# Fitting a nanobody to a DUF6984 protein

The surface this nanobody covers is a set of strands and neighbouring loops, bearing aromatic and acidic side chains, on a DUF6984 domain-containing protein from Chitinophagaceae. All structures and outcomes here are computed, and none is measured.

Target sequence: MARPIKEEERALIAYLLTKVKDGQRYAIPDDVESLGEAGIQFTQKGEHAADLVEAEYTDSDGRAVFITLTANDAGALYELDLWKVDFSRLQSYPTPGEIRFEE

Starting nanobody: QVQLVETGGGLVQPGGSLRLSCTASGFPEGIRIDNWVRQAPGKGLEWLSSIGNKSKNKLYADSVKGRFTISRDNAKNTLYLQMNSLQPDDTAVYFCAKRVMGHRGGPRLYWGQGTQVTVSS

This is the structural model for those sequences.
């Protein structure tokens, strides 16, 4: 069921898109669907086609969380996934300053 | 039908080394995060290491950092864990786990059946 995007989610997605080539072309919807505890399903249309960002942060309990942002075969945002490696519940939603990228 | 199979476990003396393999088959294309997890007798699951889809982001639990190395050969669909300086506390069943994006209904976590590692003199 669709819901309004949260400010912290919009901020994270906008920041992640600054790391994507031509990232400004991806619209961030005002209404989204939840994907598990902390993630977003942006659309039910199409299928996964591209991996836009792979990143991580350290949750407040010291455990790593992987962040993945994807696009579908129509070039729209598809999924935002936050996955905590020890399978426990997410304690704190990340802010842009906490995000680490490869290298 | 998707499948993950771990191999390479066995009995080793303290200070020894083992290399675990996890071969994947039947998985659709898409982003995935590969993981090694272990379970010692009578204990819960302990995350050890993860490697991102592009094989650049490698993370380790403090308990294994510097001793274990994760790697992946995408051409063989095989995940590896090189384990050095093994100690009795490393005795456990070792599992590979794969988080796969792009499924309808969201990401899924798949598990292998595990391989036993025993460190004993």
């Amino acid at each position: 069921m669709a819901r309004p995007i949260k400010e912290e989610e919009r901020a994270l997605i906008a920041y992640l898109l600054t790391k994507v080539k031509d990232g400004q072309r991806y619209a961030i919807p005002d209404d989204v669907e939840s994907l598990g505890e902390a993630g977003i399903q942006f659309t039910q249309k199409g299928e996964h086609a591209a991996d836009l960002v792979e990143a991580e942060y350290t949750d407040s309990d010291g455990r790593a969380v992987f962040i993945t942002l994807t696009a579908n075969d129509a070039g729209a945002l598809y999924e935002l996934d936050l996955w905590k490696v020890d399978f426990s519940r997410l304690q704190s939603y990340p802010t842009p300053g906490e995000i680490r990228f490869e290298e | 039908q998707v499948q993950l199979v771990e191999t390479g476990g066995g009995l080793v003396q303290p200070g020894g080394s083992l290399r675990l393999s996890c071969t994947a088959s039947g998985f659709p294309e898409g982003i995935r995060i590969d993981n090694w997890v272990r379970q010692a007798p009578g204990k819960g699951l302990e995350w050890l290491s993860s490697i991102g889809n592009k094989s650049k982001n490698k993370l380790y639990a403090d308990s294994v950092k510097g001793r274990f190395t994760i790697s992946r050969d995408n051409a063989k669909n095989t995940l590896y864990l090189q384990m050095n300086s093994l100690q009795p506390d490393d005795t456990a069943v070792y599992f590979c786990a794969k988080r796969v994006m792009g499924h309808r209904g969201g990401p899924r976590l798949y598990w292998g059946q595990g391989t036993q590692v025993t460190v004993s003199s």

Numbering is sequential along each chain, without an antibody scheme, and residues belong to the binder unless marked as the target's. At the start, all three binding loops (CDR1, CDR2 and CDR3) touch the target, as does part of the framework. Each candidate is made from, and compared with, the parent sequence, meaning the best design so far.

## R32K+G102L+H103R

What follows from one replacement in CDR1 and two in CDR3?

Prediction: R32K+G102L+H103R scores above the start and becomes the parent sequence. Where H103 only grazes target E79, R103 forms a salt bridge with target E47 and a backbone hydrogen bond with target H48. Neighbouring R104 also reaches target E47. L102 gives up glycine's backbone bond to target E79, and position 32 has no stable contact either way. Charge pairing plausibly helps, but no replacement is isolated.

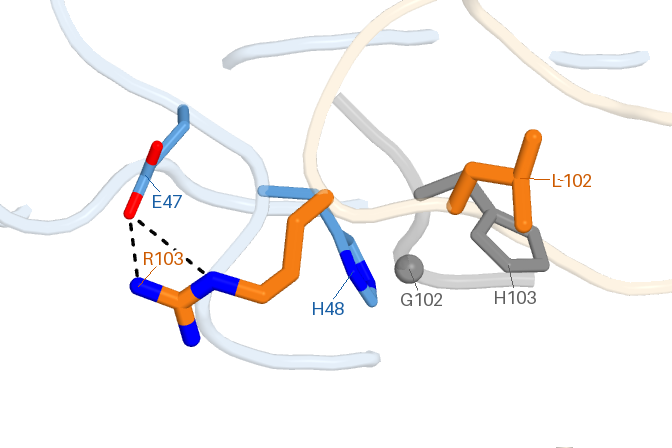
H103R and G102L by target E47 and H48, with the old binder laid onto the new pose (old side chains gray, new orange, target residues blue). Here and below, any dashes link polar atoms that lie close in one sampled model; only those that persist from model to model count as bonds in the text.

## R99Y

How does tyrosine compare with this CDR3 arginine?

Prediction: R99Y brings a large predicted loss. Both side chains rest against target W83, but only arginine forms a salt bridge with target D81. Packing alone apparently cannot replace that charge pair.

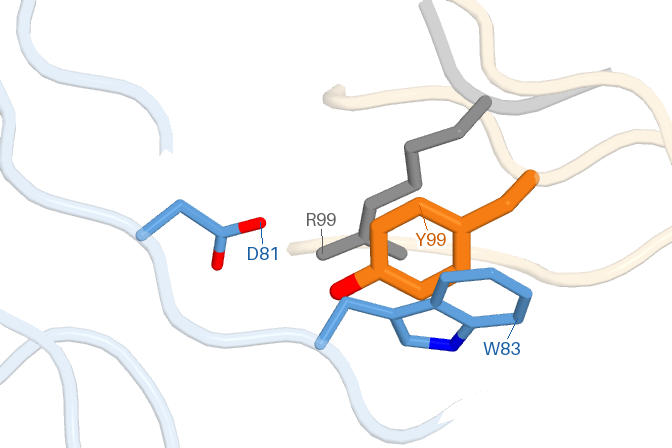
R99Y beside target D81 and W83.

## N35D+G52K+R99L

What happens when all three loops change?

Prediction: With N35D+G52K+R99L, predicted affinity falls sharply. The pose shifts and K52 pairs with target E102, but D35 loses asparagine's contact with target W83, and L99 cannot bridge to target D81. That missing bridge echoes R99Y, though the blame may be shared.

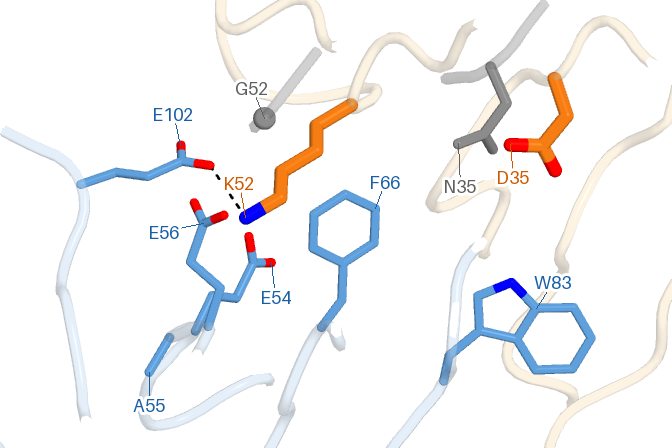
G52K and N35D near target F66, W83 and E102.

## R103V

What does a short, branched side chain do here in CDR3?

Prediction: R103V scores below the parent sequence. Valine still touches target E47, but the salt bridge and the backbone bond to target H48 disappear, suggesting that this loop rewards polar contacts.

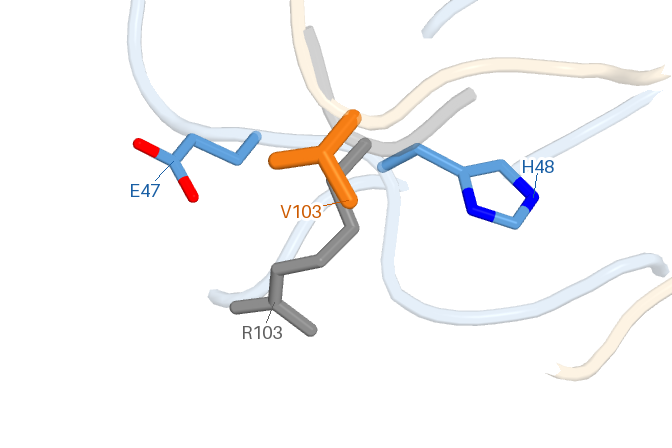
R103V beside target E47 and H48.

## I33S+R104Y

How do serine in CDR1 and tyrosine in CDR3 fare together?

Prediction: I33S+R104Y is predicted to be severely damaging. In the parent sequence, I33 lies against target F66 and R104 pairs with target E47. The candidate cannot be placed reliably, so its contacts offer no explanation.

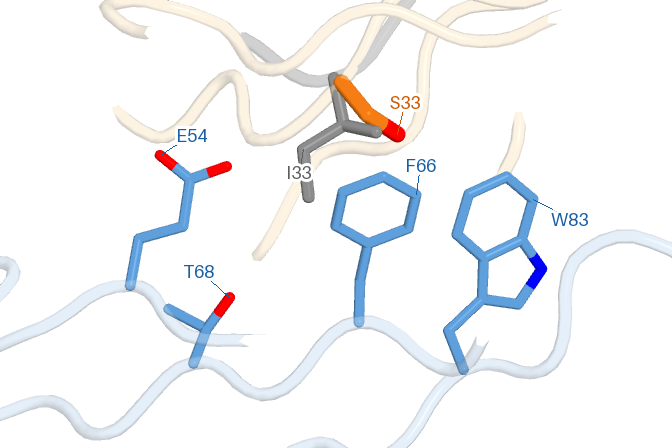
I33S laid onto the earlier pose, near target E54, F66, T68 and W83.

## S50F+M101R

What comes of a ring in CDR2 and another charge in CDR3?

Prediction: The modelled interaction gets much weaker with S50F+M101R. F50 touches target F66, as serine does. R101 gains a salt bridge with target D81 but loses methionine's backbone bond to target H48, while I31 and I33 lose packing. The larger side chains may disturb the fit.

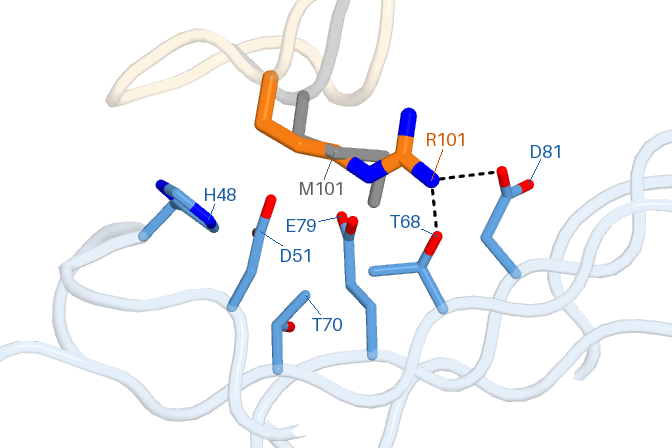
M101R among target H48, T68 and D81.

## L59V+R104Y

What if a smaller CDR2 side chain accompanies tyrosine at 104?

Prediction: L59V+R104Y is predicted to be tolerated, scoring about level with the parent sequence, which is retained. V59 keeps contact with target F66 and adds target A64. Y104 replaces the salt bridge to target E47 with a hydrogen bond. This points to I33S as the likelier problem in I33S+R104Y.

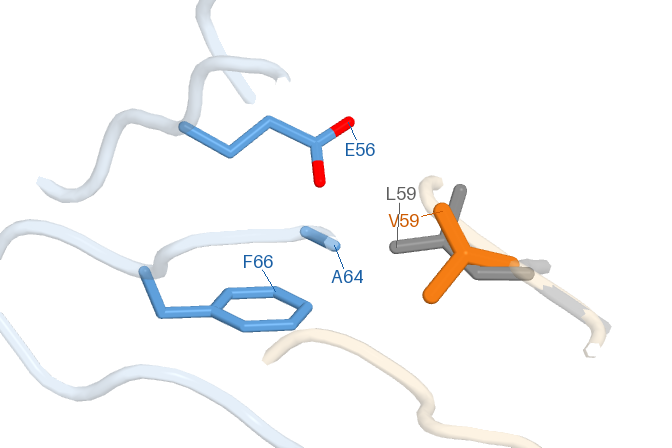
L59V near target E56, A64 and F66.

## R103F

How does an aromatic ring fare at CDR3 position 103?

Prediction: R103F gives a predicted loss. Like valine, phenylalanine touches target E47 without the salt bridge or the backbone bond to target H48. Bulk seems a poor substitute for these interactions.

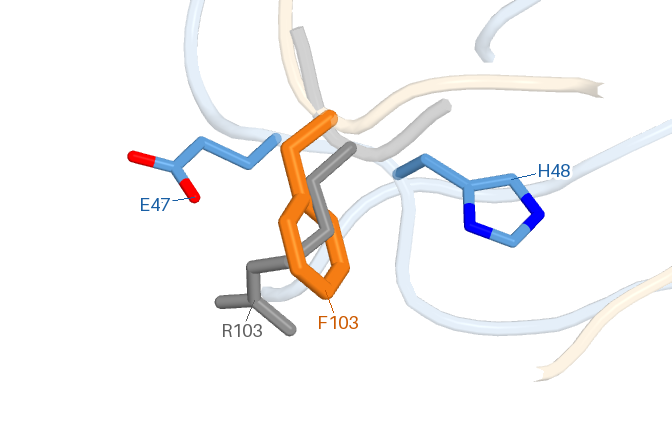
R103F beside target E47 and H48.

## R103F+L109F

What do two phenylalanines do in CDR3?

Prediction: Predicted affinity falls with R103F+L109F. F109 preserves leucine's contacts with target W83 and F87, whereas positions 103 and 104 stop packing against target E47. R103F is unfavorable alone, so it may account for the decline.

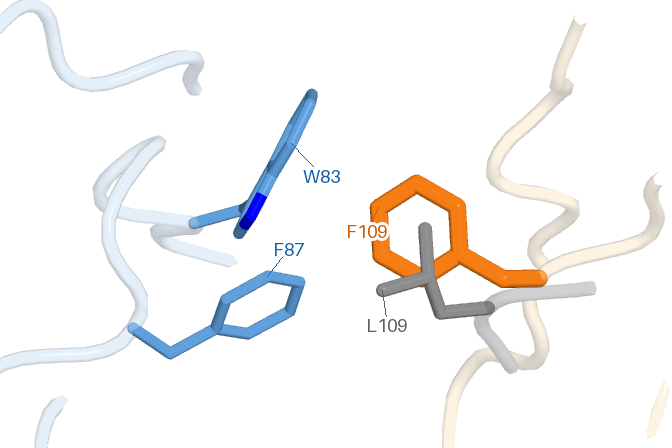
L109F beside target W83 and F87.

## R103Q+L109V

How do glutamine and valine fare at the same positions?

Prediction: R103Q+L109V scores far below the parent sequence. Q103 keeps the backbone bond to target H48 but lets go of target E47. V109, presumably too short, loses target W83 and F87. Either loss could contribute.

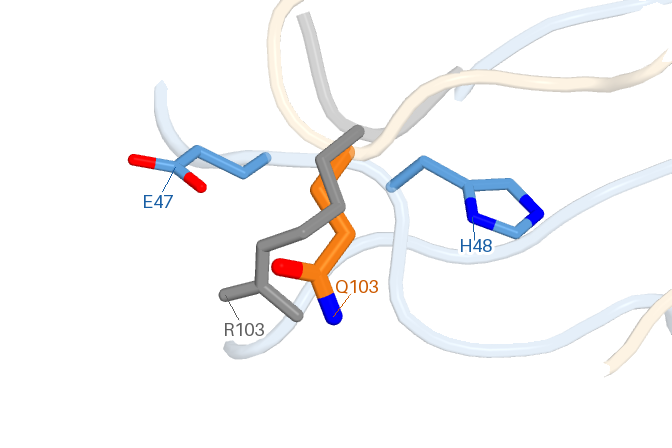
R103Q beside target E47 and H48.

## N35K

What does lysine do in place of this CDR1 asparagine?

Prediction: N35K is predicted to be advantageous and is carried forward. Asparagine touches target W83; lysine keeps that contact, adds target F66 and forms a salt bridge with target E102. Its hydrocarbon stem and charged tip seem suited to aromatic rings bordered by an acid. The pose shifts, bringing framework W47 onto target A64 and F66, while I31 and I33 lose packing.

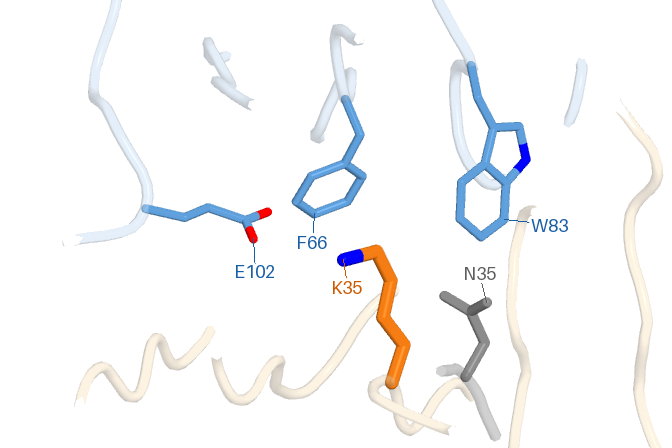
N35K among target F66, W83 and E102.

## G52H+K56G

What happens when CDR2 loses one glycine and acquires another?

Prediction: Predicted affinity rises with G52H+K56G, making this the parent sequence. Unlike G52, H52 rests against target E102 and hydrogen-bonds to its backbone, contacts that N57 gives up. Position 56 has no lasting contact before or after. Histidine is the visible contributor, though glycine might help the loop bend.

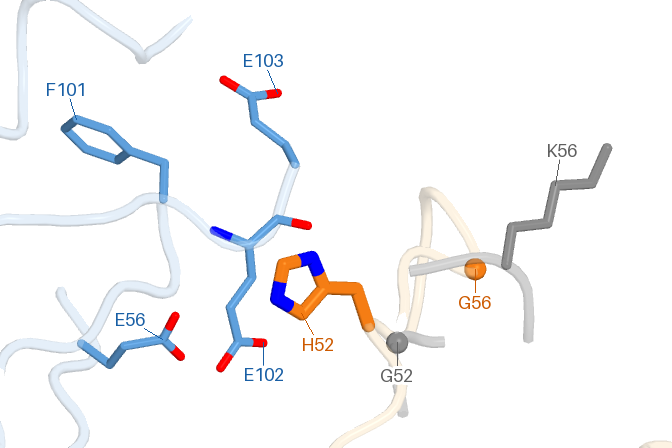
G52H and K56G near target E56, F101, E102 and E103.

## R104D

What follows a charge reversal in CDR3?

Prediction: R104D makes the modelled interaction weaker. The salt bridge with target E47 vanishes, as does the packing of R103 against that residue. Since tyrosine is tolerated here in an earlier pairing, aspartate's negative charge or short reach is the likely difficulty.

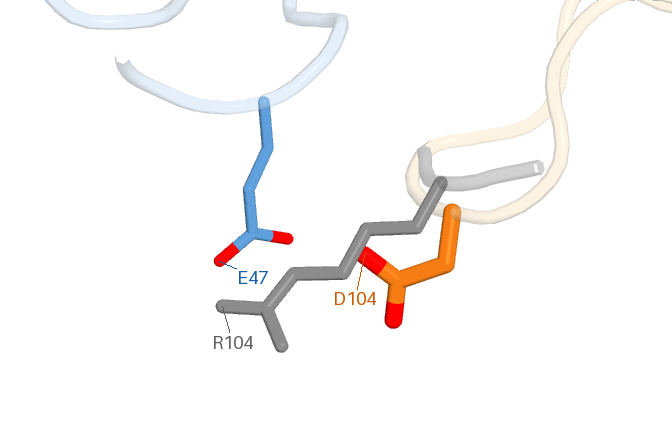
R104D near target E47.

## L102I+G106R+P107S

How does CDR3 respond to three replacements at once?

Prediction: L102I+G106R+P107S produces a large predicted loss. None of the new residues holds a contact. Proline's packing against target L35 and D81 is gone, and M101 loses target H48 and T68. Removing glycine and proline together may alter the loop's shape.

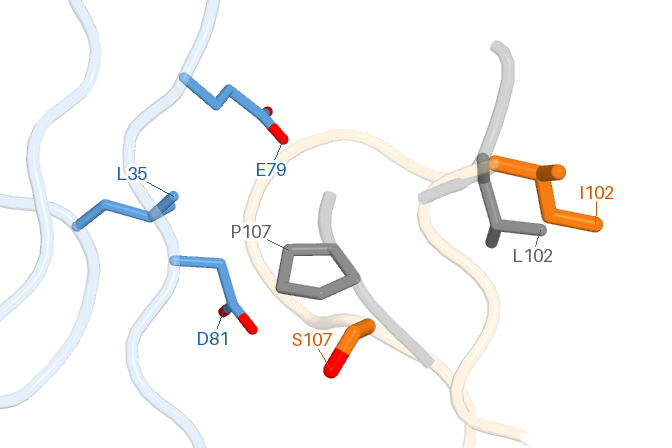
P107S and L102I near target L35, E79 and D81.

## H52I+M101L+G106S

What results from isoleucine in CDR2 with leucine and serine in CDR3?

Prediction: H52I+M101L+G106S scores far below the parent sequence. It replaces H52, which bonds to the backbone of target E102, and M101, which nestles among target H48, T68, T70, E79 and D81. No dependable pose emerges, leaving the cause unresolved.

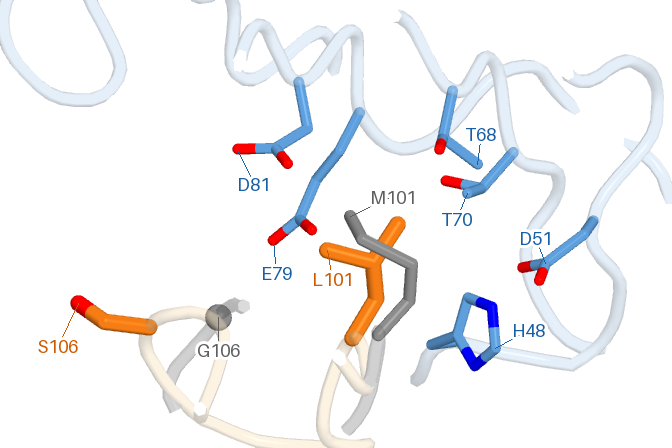
M101L and G106S laid onto the earlier pose, near target H48, T68, E79 and D81.

## K35W+N57Y

What do aromatic replacements in CDR1 and CDR2 bring?

Prediction: For K35W+N57Y, predicted affinity falls steeply. W35 touches target W83 and F87 but lacks lysine's contacts with target F66 and E102. Position 57 stays peripheral. In the shifted pose W47 leaves target A64 and F66, and new salt bridges from K32 apparently fail to compensate.

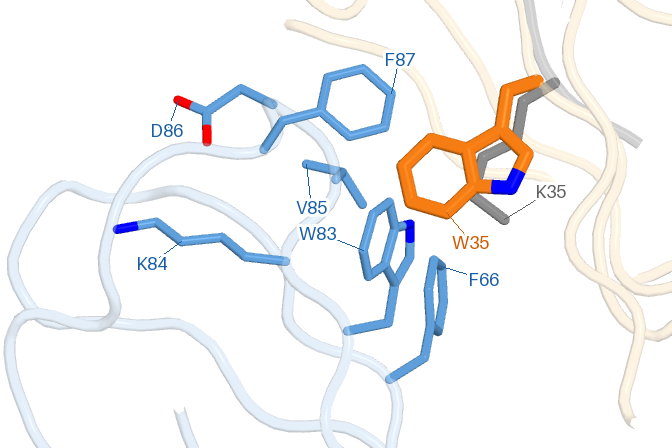
K35W near target F66, W83 and F87, with the old binder laid onto the new pose.

## K35E+M101H+R104G

What if a CDR1 charge reversal accompanies two CDR3 replacements?

Prediction: K35E+M101H+R104G is predicted to be highly damaging. The pose moves, and the salt bridges from positions 35 and 104 to target E102 and E47 are lost. E35 hydrogen-bonds to target W83 and H101 to target D81, but histidine covers less of the site than methionine. The losses probably add up.

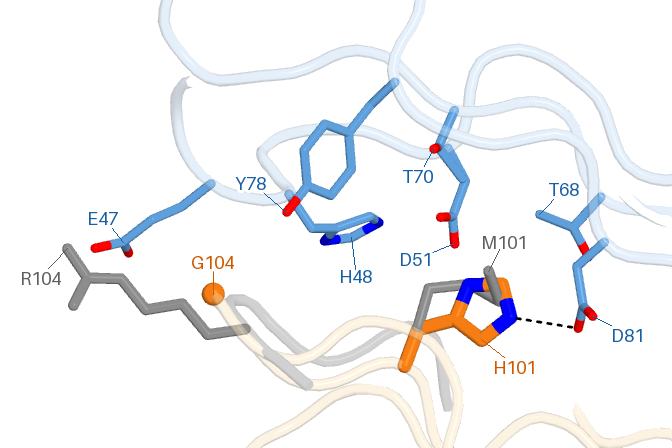
M101H and R104G near target E47, H48, T68 and D81.

## K35I+S55K+R104Y

What happens when lysine leaves CDR1 and appears in CDR2, alongside tyrosine at 104?

Prediction: The modelled interaction gets far weaker with K35I+S55K+R104Y. The pose shifts, and I35 retains only target W83. K55 touches target E102 without serine's hydrogen bond, while Y104 hydrogen-bonds to target E47. Given the earlier tolerance of Y104, positions 35 and 55 are the likelier causes.

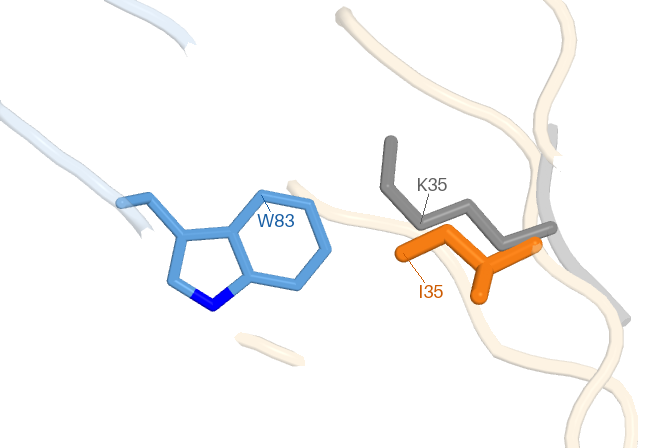
K35I beside target W83, with the old binder laid onto the new pose.

## S55R+R99S

What if a CDR2 serine and a CDR3 arginine trade places?

Prediction: S55R+R99S gives a large predicted loss. In the parent sequence, S55 bonds to the backbone of target E102 and R99 pairs with target D81. The candidate's placement is too uncertain to interpret, although the outcome matches the other candidates lacking R99.

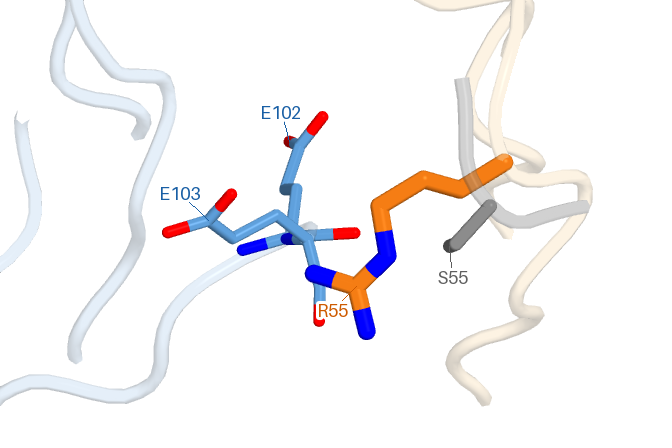
S55R laid onto the earlier pose, near target E102 and E103.

## R32K+N35K+G52H+K56G+G102L+H103R

The best design overall carries these replacements. It scores far above the start, with a confidently predicted interface.

Final nanobody: QVQLVETGGGLVQPGGSLRLSCTASGFPEGIKIDKWVRQAPGKGLEWLSSIHNKSGNKLYADSVKGRFTISRDNAKNTLYLQMNSLQPDDTAVYFCAKRVMLRRGGPRLYWGQGTQVTVSS

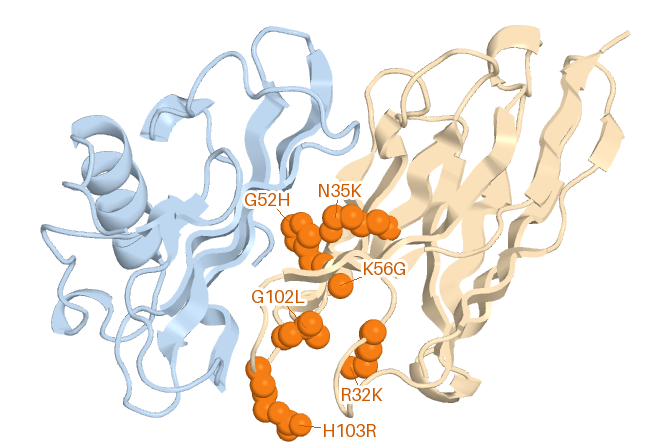
The whole final complex, with the target pale blue, the binder pale orange and side chains that differ from the start as orange spheres.

## What this target wants from a binder

The predictions favor long, positive side chains placed against particular acids. K35 pairs with target E102 while lying on target F66 and W83, and R99 pairs with target D81 while also touching target W83. R103 and R104 share target E47, with R104 supplying the salt bridge in the final model and R103 bonding through its backbone to target H48. Single replacements support all four positions.

Around these, the models favor close nonpolar packing: W47 on target A64, F66 and V85, M101 near target T68 and T70, P107 on target L35, and a side chain of at least leucine's size at 109 against target W83 and F87. Polar H52 and S55 offer hydrogen bonds to the backbone of target E102. These preferences are less certain, since they rest on contacts and combined replacements.

The predictions disfavor removing R99, putting a nonpolar residue at 103 or an acid at 104, and combinations that replace K35, M101 or P107. A new salt bridge elsewhere does not reliably repay the loss of contacts that already fit.